# Editing a nanobody against a DUF3791 protein

The target is a DUF3791 domain-containing protein from Coriobacteriia, and the sequence used here may be just one domain of it.

Target sequence: MTERTAREIDFSVFLIHRVAESWRKTPSETFRLLDDANIVSEYIVPFYDVLHTLGEERLVNDITELAKKRGVTL

The site centers on a loop stretch of the target from Asn38 to Phe47, flanked by helical residues including Arg4, Asp49, Val50, Arg58, Asp62, Leu66 and Arg70. The binder is a nanobody, a single antibody domain with binding loops called CDR1, CDR2 and CDR3.

Starting binder: QLQLVESGGGLVQAGGSMRLSCAASGSISGYIMGWHRQAPGKQRELVAAIGNTFATYDDSVKGRFTISRDNTKNTVYLQMNSLKVEDTAVYYCARRSRSSSRYPYWGQGTQVTVSS

This is the structural model for those sequences.
């Protein structure tokens, strides 16, 4: 596993936990919802370099907006 | 190797609209495509990037610019609305793999000039 891949995984885990807090759901349930909407594989991972520089509040808000557009009921 | 050619730039008044195109000489499917810009005296900055499903935007253009792609035509677009003088720059199209932040392929750029 490369150093970059490890940082991408760590960031993804961190972000999922922050989103879970905002949605008042477990991290496991939150991951499932984001993964079913392809947000993990098609947003969080490929845009890591941009996203990890953003503030947590903006990240959570942006992910919540994307999830709603993808049909996630919160 | 891969060639990226931007078009659609020019002179436009503030508040106006413009659409940039980027034609690729090879497949863009499966890659991240980006529009970057460089204003005089400033560093080149990412404006928008698009993957298979989602896009990301710099705060300065979110809500005004829309990136899109047509993989069958190997073309990427940047629709720019509500243009501001601050948007004046050379706009570059670029391609990177999903697993790397580096853009090894760049176009020559197209000048966008927004007059007040």
């Amino acid at each position: 596993m490369t150093e970059r891949t490890a940082r991408e995984i760590d960031f993804s885990v961190f972000l999922i936990h922050r989103v879970a807090e905002s949605w008042r759901k477990t991290p496991s349930e939150t991951f499932r919802l984001l993964d079913d909407a392809n947000i993990v594989s098609e947003y969080i991972v490929p845009f890591y370099d941009v996203l990890h520089t953003l503030g947590e509040e903006r990240l959570v808000n942006d992910i919540t907006e994307l999830a709603k557009k993808r049909g996630v009921t919160l | 190797q891969l060639q990226l050619v931007e078009s659609g730039g020019g002179l436009v008044q503030a508040g106006g609209s413009m659409r940039l195109s980027c034609a690729a000489s090879g497949s863009i499917s499966g890659y991240i495509m980006g529009w970057h810009r460089q204003a005089p005296g400033k560093q080149r900055e990412l404006v928008a990037a698009i993957g298979n499903t989602f896009a990301t935007y710099d705060d300065s253009v979110k809500g005004r610019f829309t990136i899109s792609r047509d993989n069958t035509k190997n073309t990427v677009y940047l629709q720019m609305n509500s243009l501001k003088v601050e948007d004046t720059a050379v706009y570059y199209c670029a391609r990177r793999s999903r697993s790397s932040s580096r853009y090894p392929y760049w176009g020559q750029g197209t000048q966008v000039t927004v007059s007040s």

Numbering runs sequentially along each chain and follows no antibody scheme. All structures and binding effects here are computed estimates that experiments would have to confirm.

At the start, the binder's Phe54 lies among target residues including Tyr43 and Leu66, while its Ile32, Ala49 and Thr56 rest against target Phe47. CDR3 and the framework add mostly polar contacts. Each candidate is made from the best design so far and compared with it.

## N52H/F54M

What is the predicted verdict on N52H/F54M? Detrimental, so the starting design stays.

In CDR2, His52 only grazes target Glu42, as Asn52 does. Met54 keeps most of the phenylalanine's neighbors but loses target Leu66. A flexible chain may fill this patch less well than a broad ring, though the two edits cannot be separated.

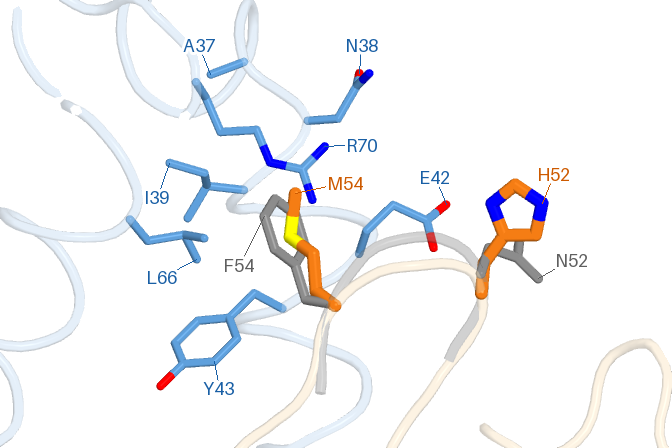
N52H/F54M near target Asn38, Glu42, Tyr43 and Leu66, with old side chains in gray, new ones in orange and target residues in blue. Only one of the repeated predictions is pictured each time, with dashes for its possible hydrogen bonds; the text follows the consensus of the predictions, so the two can differ.

## R96N/S101N

Is R96N/S101N expected to harm or help the complex? To harm it severely, and the edits are dropped.

In CDR3, Arg96 hydrogen-bonds to the backbone of target Pro46, and Ser101 to target Asp49. With asparagine at both positions, the binder cannot be placed reliably on the target. Asparagine can donate hydrogen bonds, but probably lacks the reach needed at position 96.

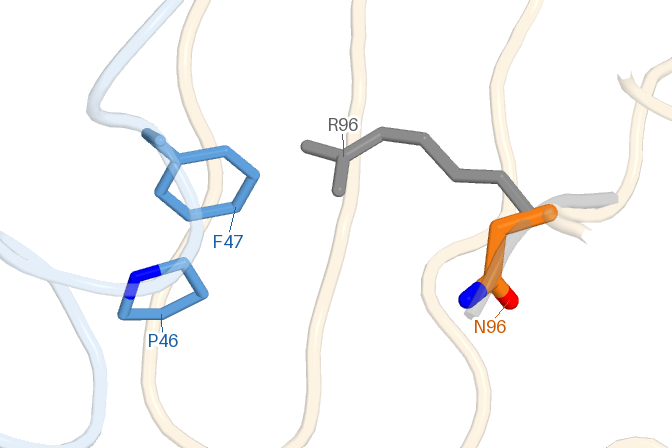
R96N overlaid on the earlier design's pose, beside target Pro46 and Phe47.

## I50V/T56V

Does I50V/T56V make the nanobody a weaker binder? No, it is predicted to be a stronger one, and this becomes the best design so far.

Binder position 50 only brushes target Phe47 before and after. Further along CDR2, Thr56 rests on target Phe47 alone, whereas Val56 also meets target Tyr43 and Val50. Swapping threonine's hydroxyl for a methyl plausibly suits this hydrophobic surface, although neither edit is tested alone. Elsewhere, target Arg4 loses both a potentially repulsive approach to binder Arg96 and a backbone hydrogen bond with binder Ser99.

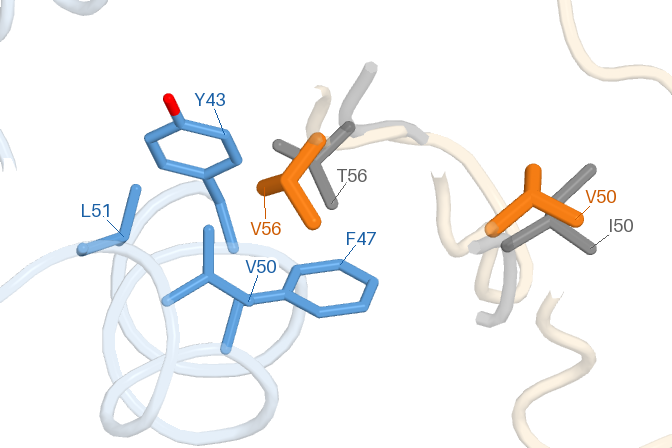
I50V/T56V with target Tyr43, Phe47, Val50 and Leu51.

## V50F/S101K

The V50F/S101K candidate binds better than the best design so far: agree or disagree? Disagree; it is predicted to bind worse and is set aside.

The binder's Phe50, despite its size, still hardly reaches target Phe47. Lys101 gives up serine's hydrogen bonds to target Arg4 and Asp49 and brings a positive charge against that arginine, which is probably unfavorable. Target Glu42 gains a hydrogen bond from binder Thr53 but loses its salt bridge to binder Arg98.

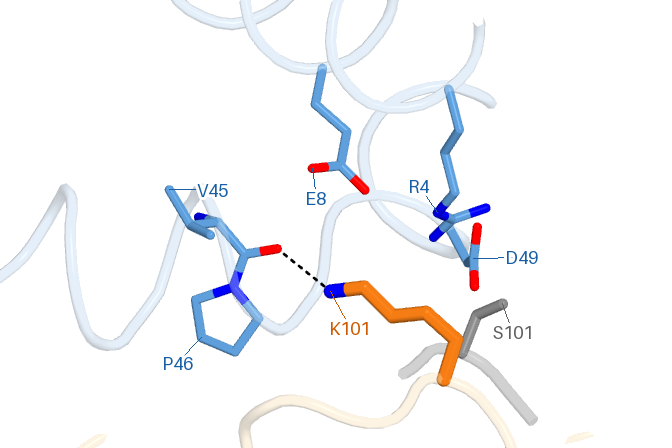
S101K with target Arg4, Glu8, Pro46 and Asp49.

## I32L/S101P

What is the computed verdict on I32L/S101P? Strongly detrimental, so neither edit is kept.

Beforehand, Ile32 in CDR1 leans on target Phe47, and binder Ser101 hydrogen-bonds to target Arg4 and Asp49. The candidate has no dependable bound structure. Proline removes the hydroxyl and may distort CDR3, while leucine's different branching could disturb the CDR1 fit.

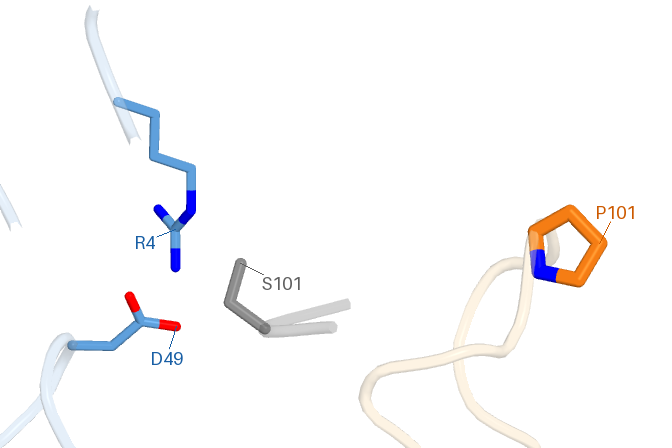
S101P superimposed on the earlier pose, near target Arg4 and Asp49.

## A49R/R98H

Is A49R/R98H harmful or helpful to the modelled complex? Very harmful, and the candidate is discarded.

The binder's small Ala49 sits against target Phe47, while its Arg98 bonds to the backbone of target Ser41 and pairs with target Glu42. No clear binding arrangement emerges after the edits. Arginine may be too bulky at 49, and the shorter, mostly neutral histidine is probably a poor stand-in at 98.

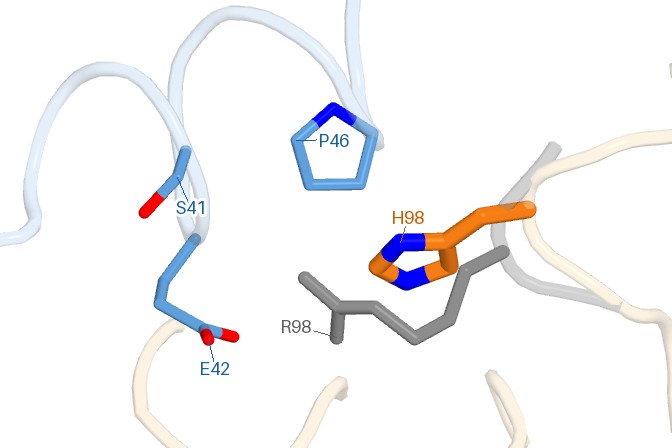
R98H placed on the earlier pose, with target Ser41, Glu42 and Pro46.

## A49V/G51Q

Does A49V/G51Q weaken binding? Yes, predicted binding is much weaker, and the edits go no further.

In CDR2, Val49 keeps alanine's contact with target Phe47, and Gln51 now presses on that ring, which glycine scarcely reaches. Binder Ile32 gains target Pro46, and binder Val56 gains target Leu51. These added contacts do not explain the loss. Crowding at 49 or burial of glutamine's polar amide might.

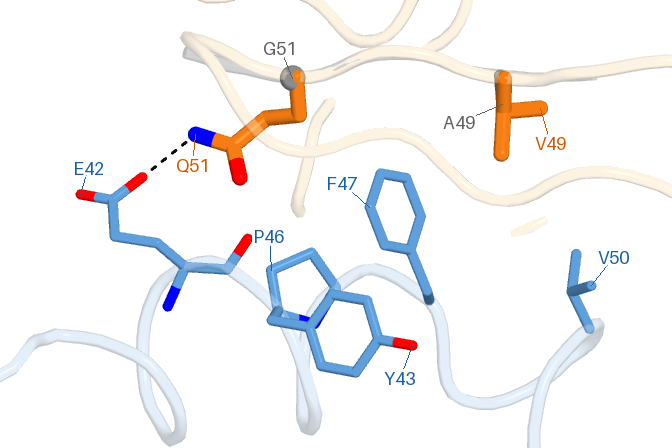
A49V/G51Q with target Glu42, Tyr43, Pro46 and Phe47.

## A49V/F54I

Would you agree that A49V/F54I improves on the best design so far? No, its computed binding is worse, so it is not retained.

Binder Val49 touches target Val50 as well as Phe47. Binder Ile54 gains target Phe47 but lets go of target Asn38, Ile39 and Arg70, suggesting that it cannot span the patch the ring covers. The binder also loses Arg98's salt bridge to target Glu42 and Ser101's hydrogen bond to target Asp49.

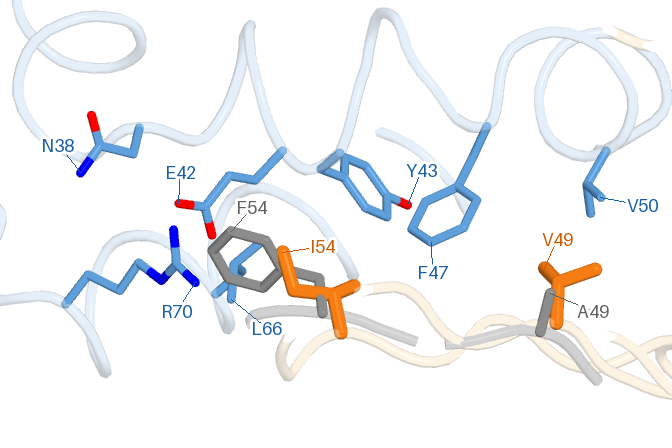
A49V/F54I with target Asn38, Tyr43, Phe47, Val50 and Arg70.

## G51L/S101A

What verdict do the predictions give G51L/S101A? Beneficial, and both edits join I50V/T56V in the best design so far.

Where glycine hardly meets target Phe47, the binder's Leu51 lies across target Glu42, Pro46 and Phe47. Binder Ile32 now reaches target Pro46, and binder Asn52 rests against target Glu42 and hydrogen-bonds to it. In exchange, Ala101 gives up serine's hydrogen bonds to target Arg4 and Asp49, and binder Arg98 loses its salt bridge. Filling a gap with a nonpolar side chain seems to outweigh those losses, though the credit cannot be divided between the edits.

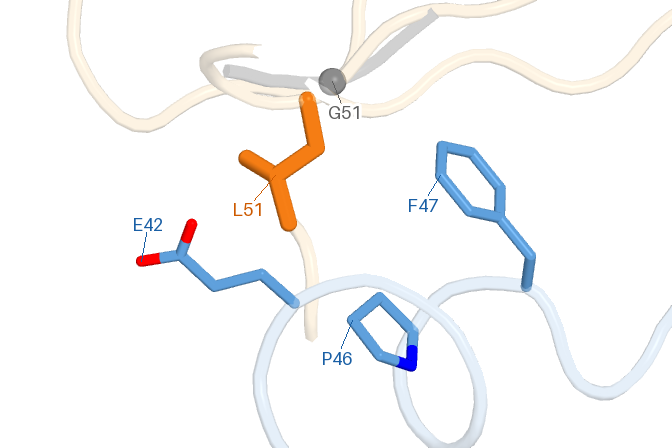
G51L with target Glu42, Pro46 and Phe47.

## R98F/S100N

Should R98F/S100N harm or help the complex? It is predicted to do great harm and is dropped.

Even without its salt bridge, binder Arg98 holds the backbone of target Ser41, whereas binder Ser100 merely skims target Arg4. The edited nanobody finds no convincing placement. Phenylalanine's side chain cannot donate a hydrogen bond, which makes it the likelier cause.

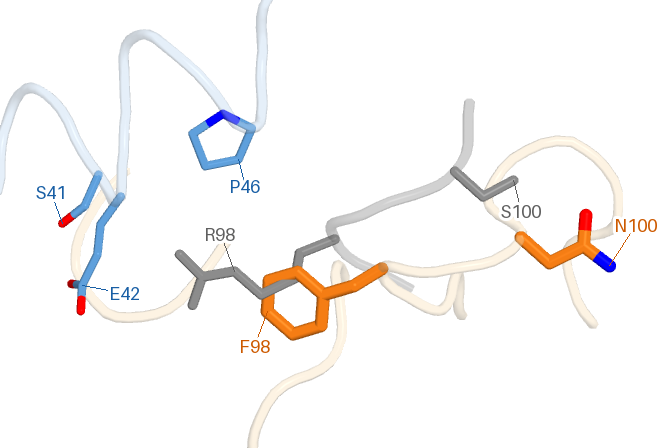
R98F/S100N overlaid on the earlier pose, near target Ser41, Glu42 and Pro46.

## A49I/R96I

Does A49I/R96I make this a weaker binder? Yes, far weaker by prediction, so the best design so far stands.

Binder Ala49 now only brushes target Phe47, and binder Arg96 bonds to the backbone of target Pro46 despite lying near the positive target Arg4. The candidate's pose is too uncertain to read. Isoleucine at 96 would remove that repulsion but also the hydrogen bond, and at 49 it may be too large.

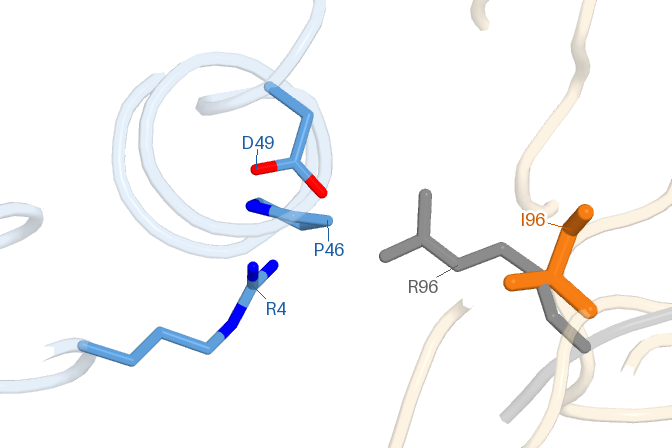
R96I set on the earlier pose, with target Arg4, Pro46 and Asp49.

## V56L/A101S

V56L/A101S gives a better binder than the best design so far: agree or disagree? Disagree; it is expected to bind worse and is not carried forward.

Binder Leu56 keeps valine's contacts with target Tyr43, Phe47 and Val50 and adds target Leu51. The restored Ser101 lies against target Asp49 without its former hydrogen bonds, and binder Ala49 settles against target Phe47. The contacts offer no clear reason for the decline.

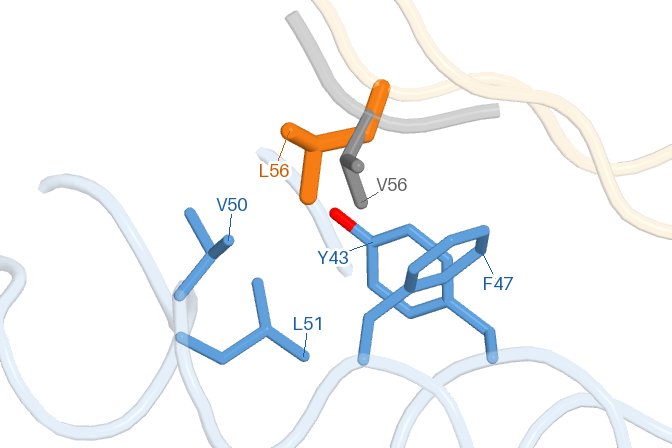
V56L with target Tyr43, Phe47, Val50 and Leu51.

## F54V/R98S

What is the modelled verdict on F54V/R98S? Highly detrimental, and neither edit stays.

The edits remove the ring that covers the patch around target Tyr43 and Leu66, along with the long side chain that reaches target Ser41. No trustworthy complex results. Both replacements are probably too short for those jobs.

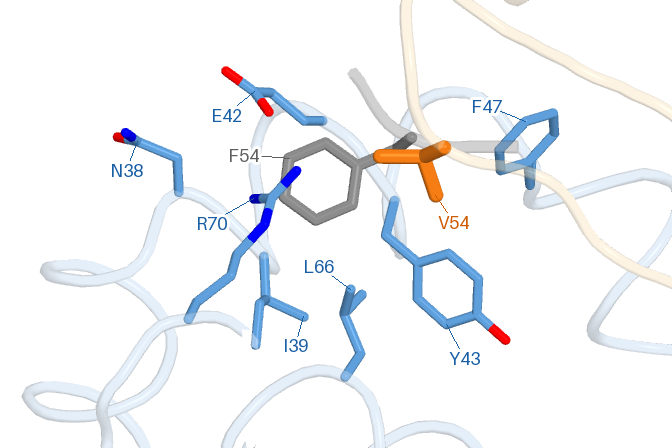
F54V with target Asn38, Ile39, Tyr43, Leu66 and Arg70.

## R96D/A101D

Is R96D/A101D harmful or helpful to predicted binding? Very harmful, so it is set aside.

Negative charges might seem a good match for target Arg4, which lies near binder Arg96 and Ala101. Yet the candidate cannot be positioned with confidence. Asp96 could not replace arginine's hydrogen bond to the backbone of target Pro46, and Asp101 may be repelled by target Asp49.

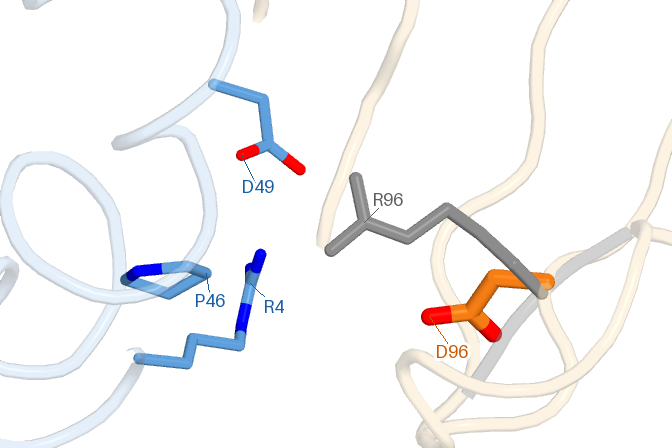
R96D superimposed on the earlier pose, beside target Arg4, Pro46 and Asp49.

## N52D/R98L

Does N52D/R98L loosen the nanobody's hold on the target? Yes, computed binding is far weaker, and the edits are discarded.

Binder Asn52 hydrogen-bonds to target Glu42, and binder Arg98 to the backbone of target Ser41. The new contacts are unknown because no reliable pose emerges. Aspartate would put a negative charge beside the glutamate, and leucine's side chain has no donor, so both edits could contribute.

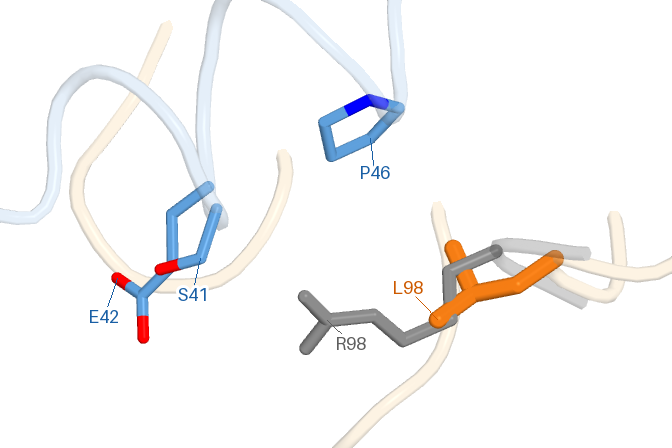
R98L placed on the earlier pose, near target Ser41, Glu42 and Pro46.

## V50I/F54V

Would you agree that V50I/F54V outperforms the best design so far? No, it is predicted to bind far worse and is dropped.

Binder position 50 remains marginal to target Phe47. Val54 keeps target Tyr43 and Leu66 and picks up Phe47, but loses target Asn38, Ile39, Glu42 and Arg70. Binder Asn52 also stops resting on target Glu42. New contacts from binder Leu46 to target Val50 and from binder Tyr57 to target Arg58 apparently cannot compensate for the missing ring.

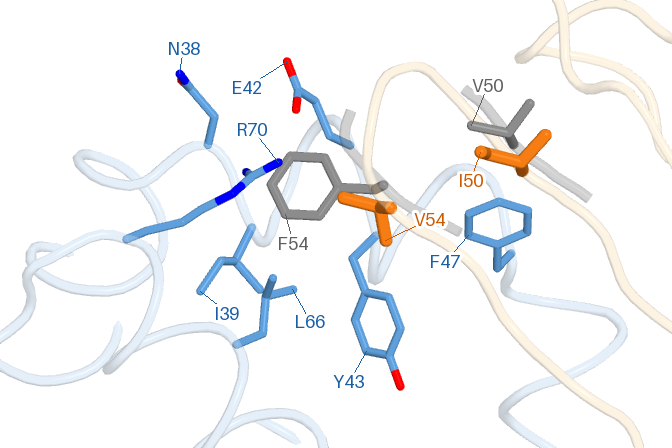
V50I/F54V with target Asn38, Glu42, Tyr43, Phe47 and Leu66.

## I32P/R98P

What is the predicted verdict on I32P/R98P? Severely detrimental, and the best design so far is unchanged.

The edits replace the binder's Ile32, which lies on target Pro46 and Phe47, and its Arg98, which bonds to target Ser41. How the candidate would sit is unresolved. Besides removing those side chains, prolines restrict the backbone and may reshape both CDR1 and CDR3.

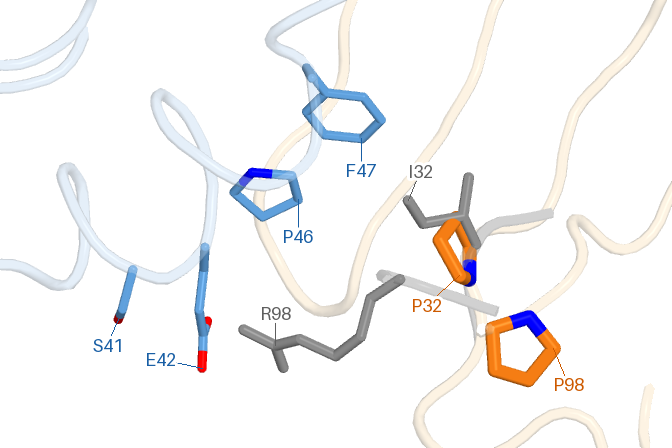
I32P/R98P overlaid on the earlier pose, with target Ser41, Glu42, Pro46 and Phe47.

## A49G/L51G

Does A49G/L51G harm or help the computed complex? It harms it greatly and is not kept.

Binder Gly49, like alanine, only grazes target Phe47. Gly51 gives up leucine's packing across target Glu42, Pro46 and Phe47. Binder Ile32 loses target Pro46 and binder Asn52 loses target Glu42, undoing contacts that arrive with G51L/S101A. This suggests that the leucine also supports its neighbors, although extra flexibility at 49 may add to the damage.

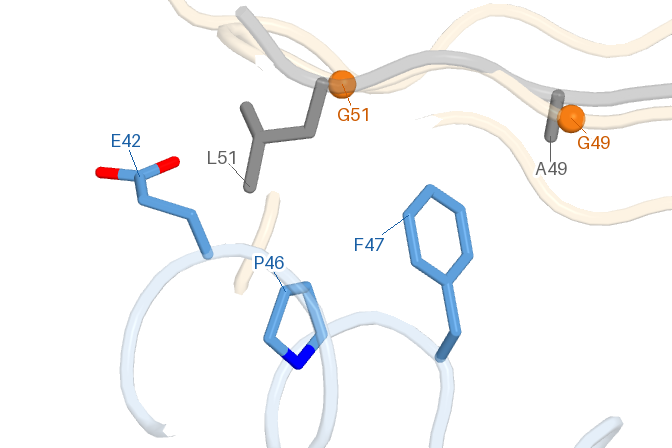
A49G/L51G with target Glu42, Pro46 and Phe47.

## V50I/R98W

Does V50I/R98W make the nanobody a weaker binder? Yes, it is expected to be much weaker, and the edits are dropped.

Binder Val50 has little contact with target Phe47, while binder Arg98 bonds to the backbone of target Ser41. This candidate has no credible bound pose. Since V50I/F54V retains one, suspicion falls on tryptophan, whose rigid ring is unlikely to mimic arginine's flexible, charged tip.

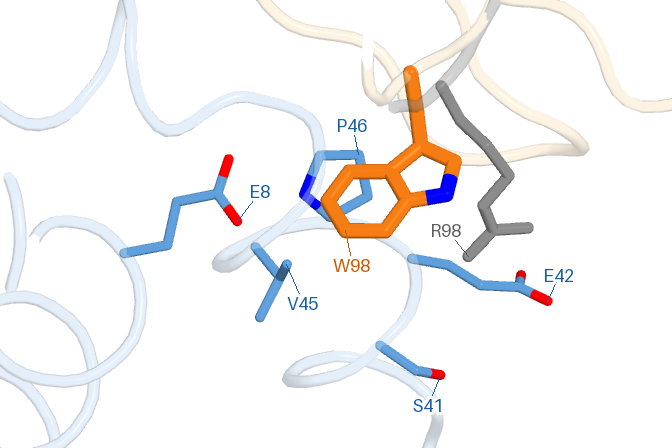
R98W set on the earlier pose, near target Glu8, Ser41, Glu42 and Pro46.

## The final design

The best design overall is the G51L/S101A candidate, which carries I50V/G51L/T56V/S101A relative to the start. It is predicted to bind far better than the starting nanobody, and its interface is modelled with confidence.

Final binder: QLQLVESGGGLVQAGGSMRLSCAASGSISGYIMGWHRQAPGKQRELVAAVLNTFAVYDDSVKGRFTISRDNTKNTVYLQMNSLKVEDTAVYYCARRSRSSARYPYWGQGTQVTVSS

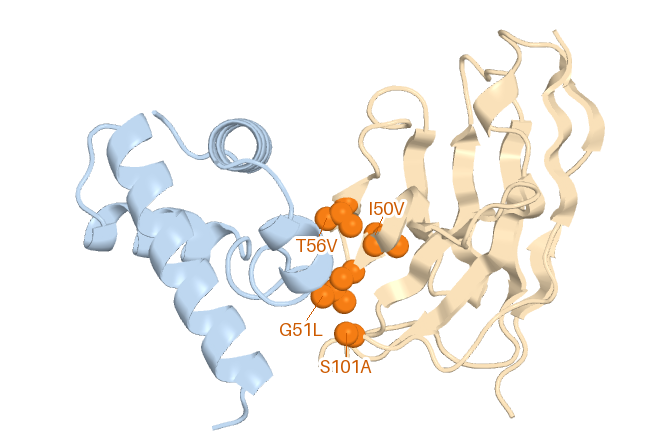
The whole final complex, with the target in pale blue, the binder in pale orange and side chains that differ from the start as orange spheres.

## What this target wants from a binder

The predictions favor well-fitted nonpolar side chains around target Tyr43, Pro46 and Phe47. On the binder, that means Ile32, Leu51, Val56 and the aromatic Phe54, which stretches to target Leu66 and Arg70. Because edits come in pairs, these preferences for single positions are inferences.

Around that core, the favored design keeps Arg96 and Arg98 as long hydrogen-bond donors to the target backbone at Pro46 and Ser41. Every candidate replacing either one lacks a reliable pose. The binder's Asn52 and Thr53 hydrogen-bond to target Glu42 and Arg70 respectively, and its unedited framework residues Asp59 and Lys62 form salt bridges with target Arg58 and Asp62. Alanine serves at binder positions 49 and 101, and valine at 50.

The predictions argue against replacing either CDR3 arginine, trading the ring at binder position 54 for a nonaromatic chain, enlarging position 49, returning 51 to glycine, or placing a charge or proline at 101. They also favor fit over added contact, since candidates with glutamine at 51 or leucine at 56 touch more of the target yet fare worse.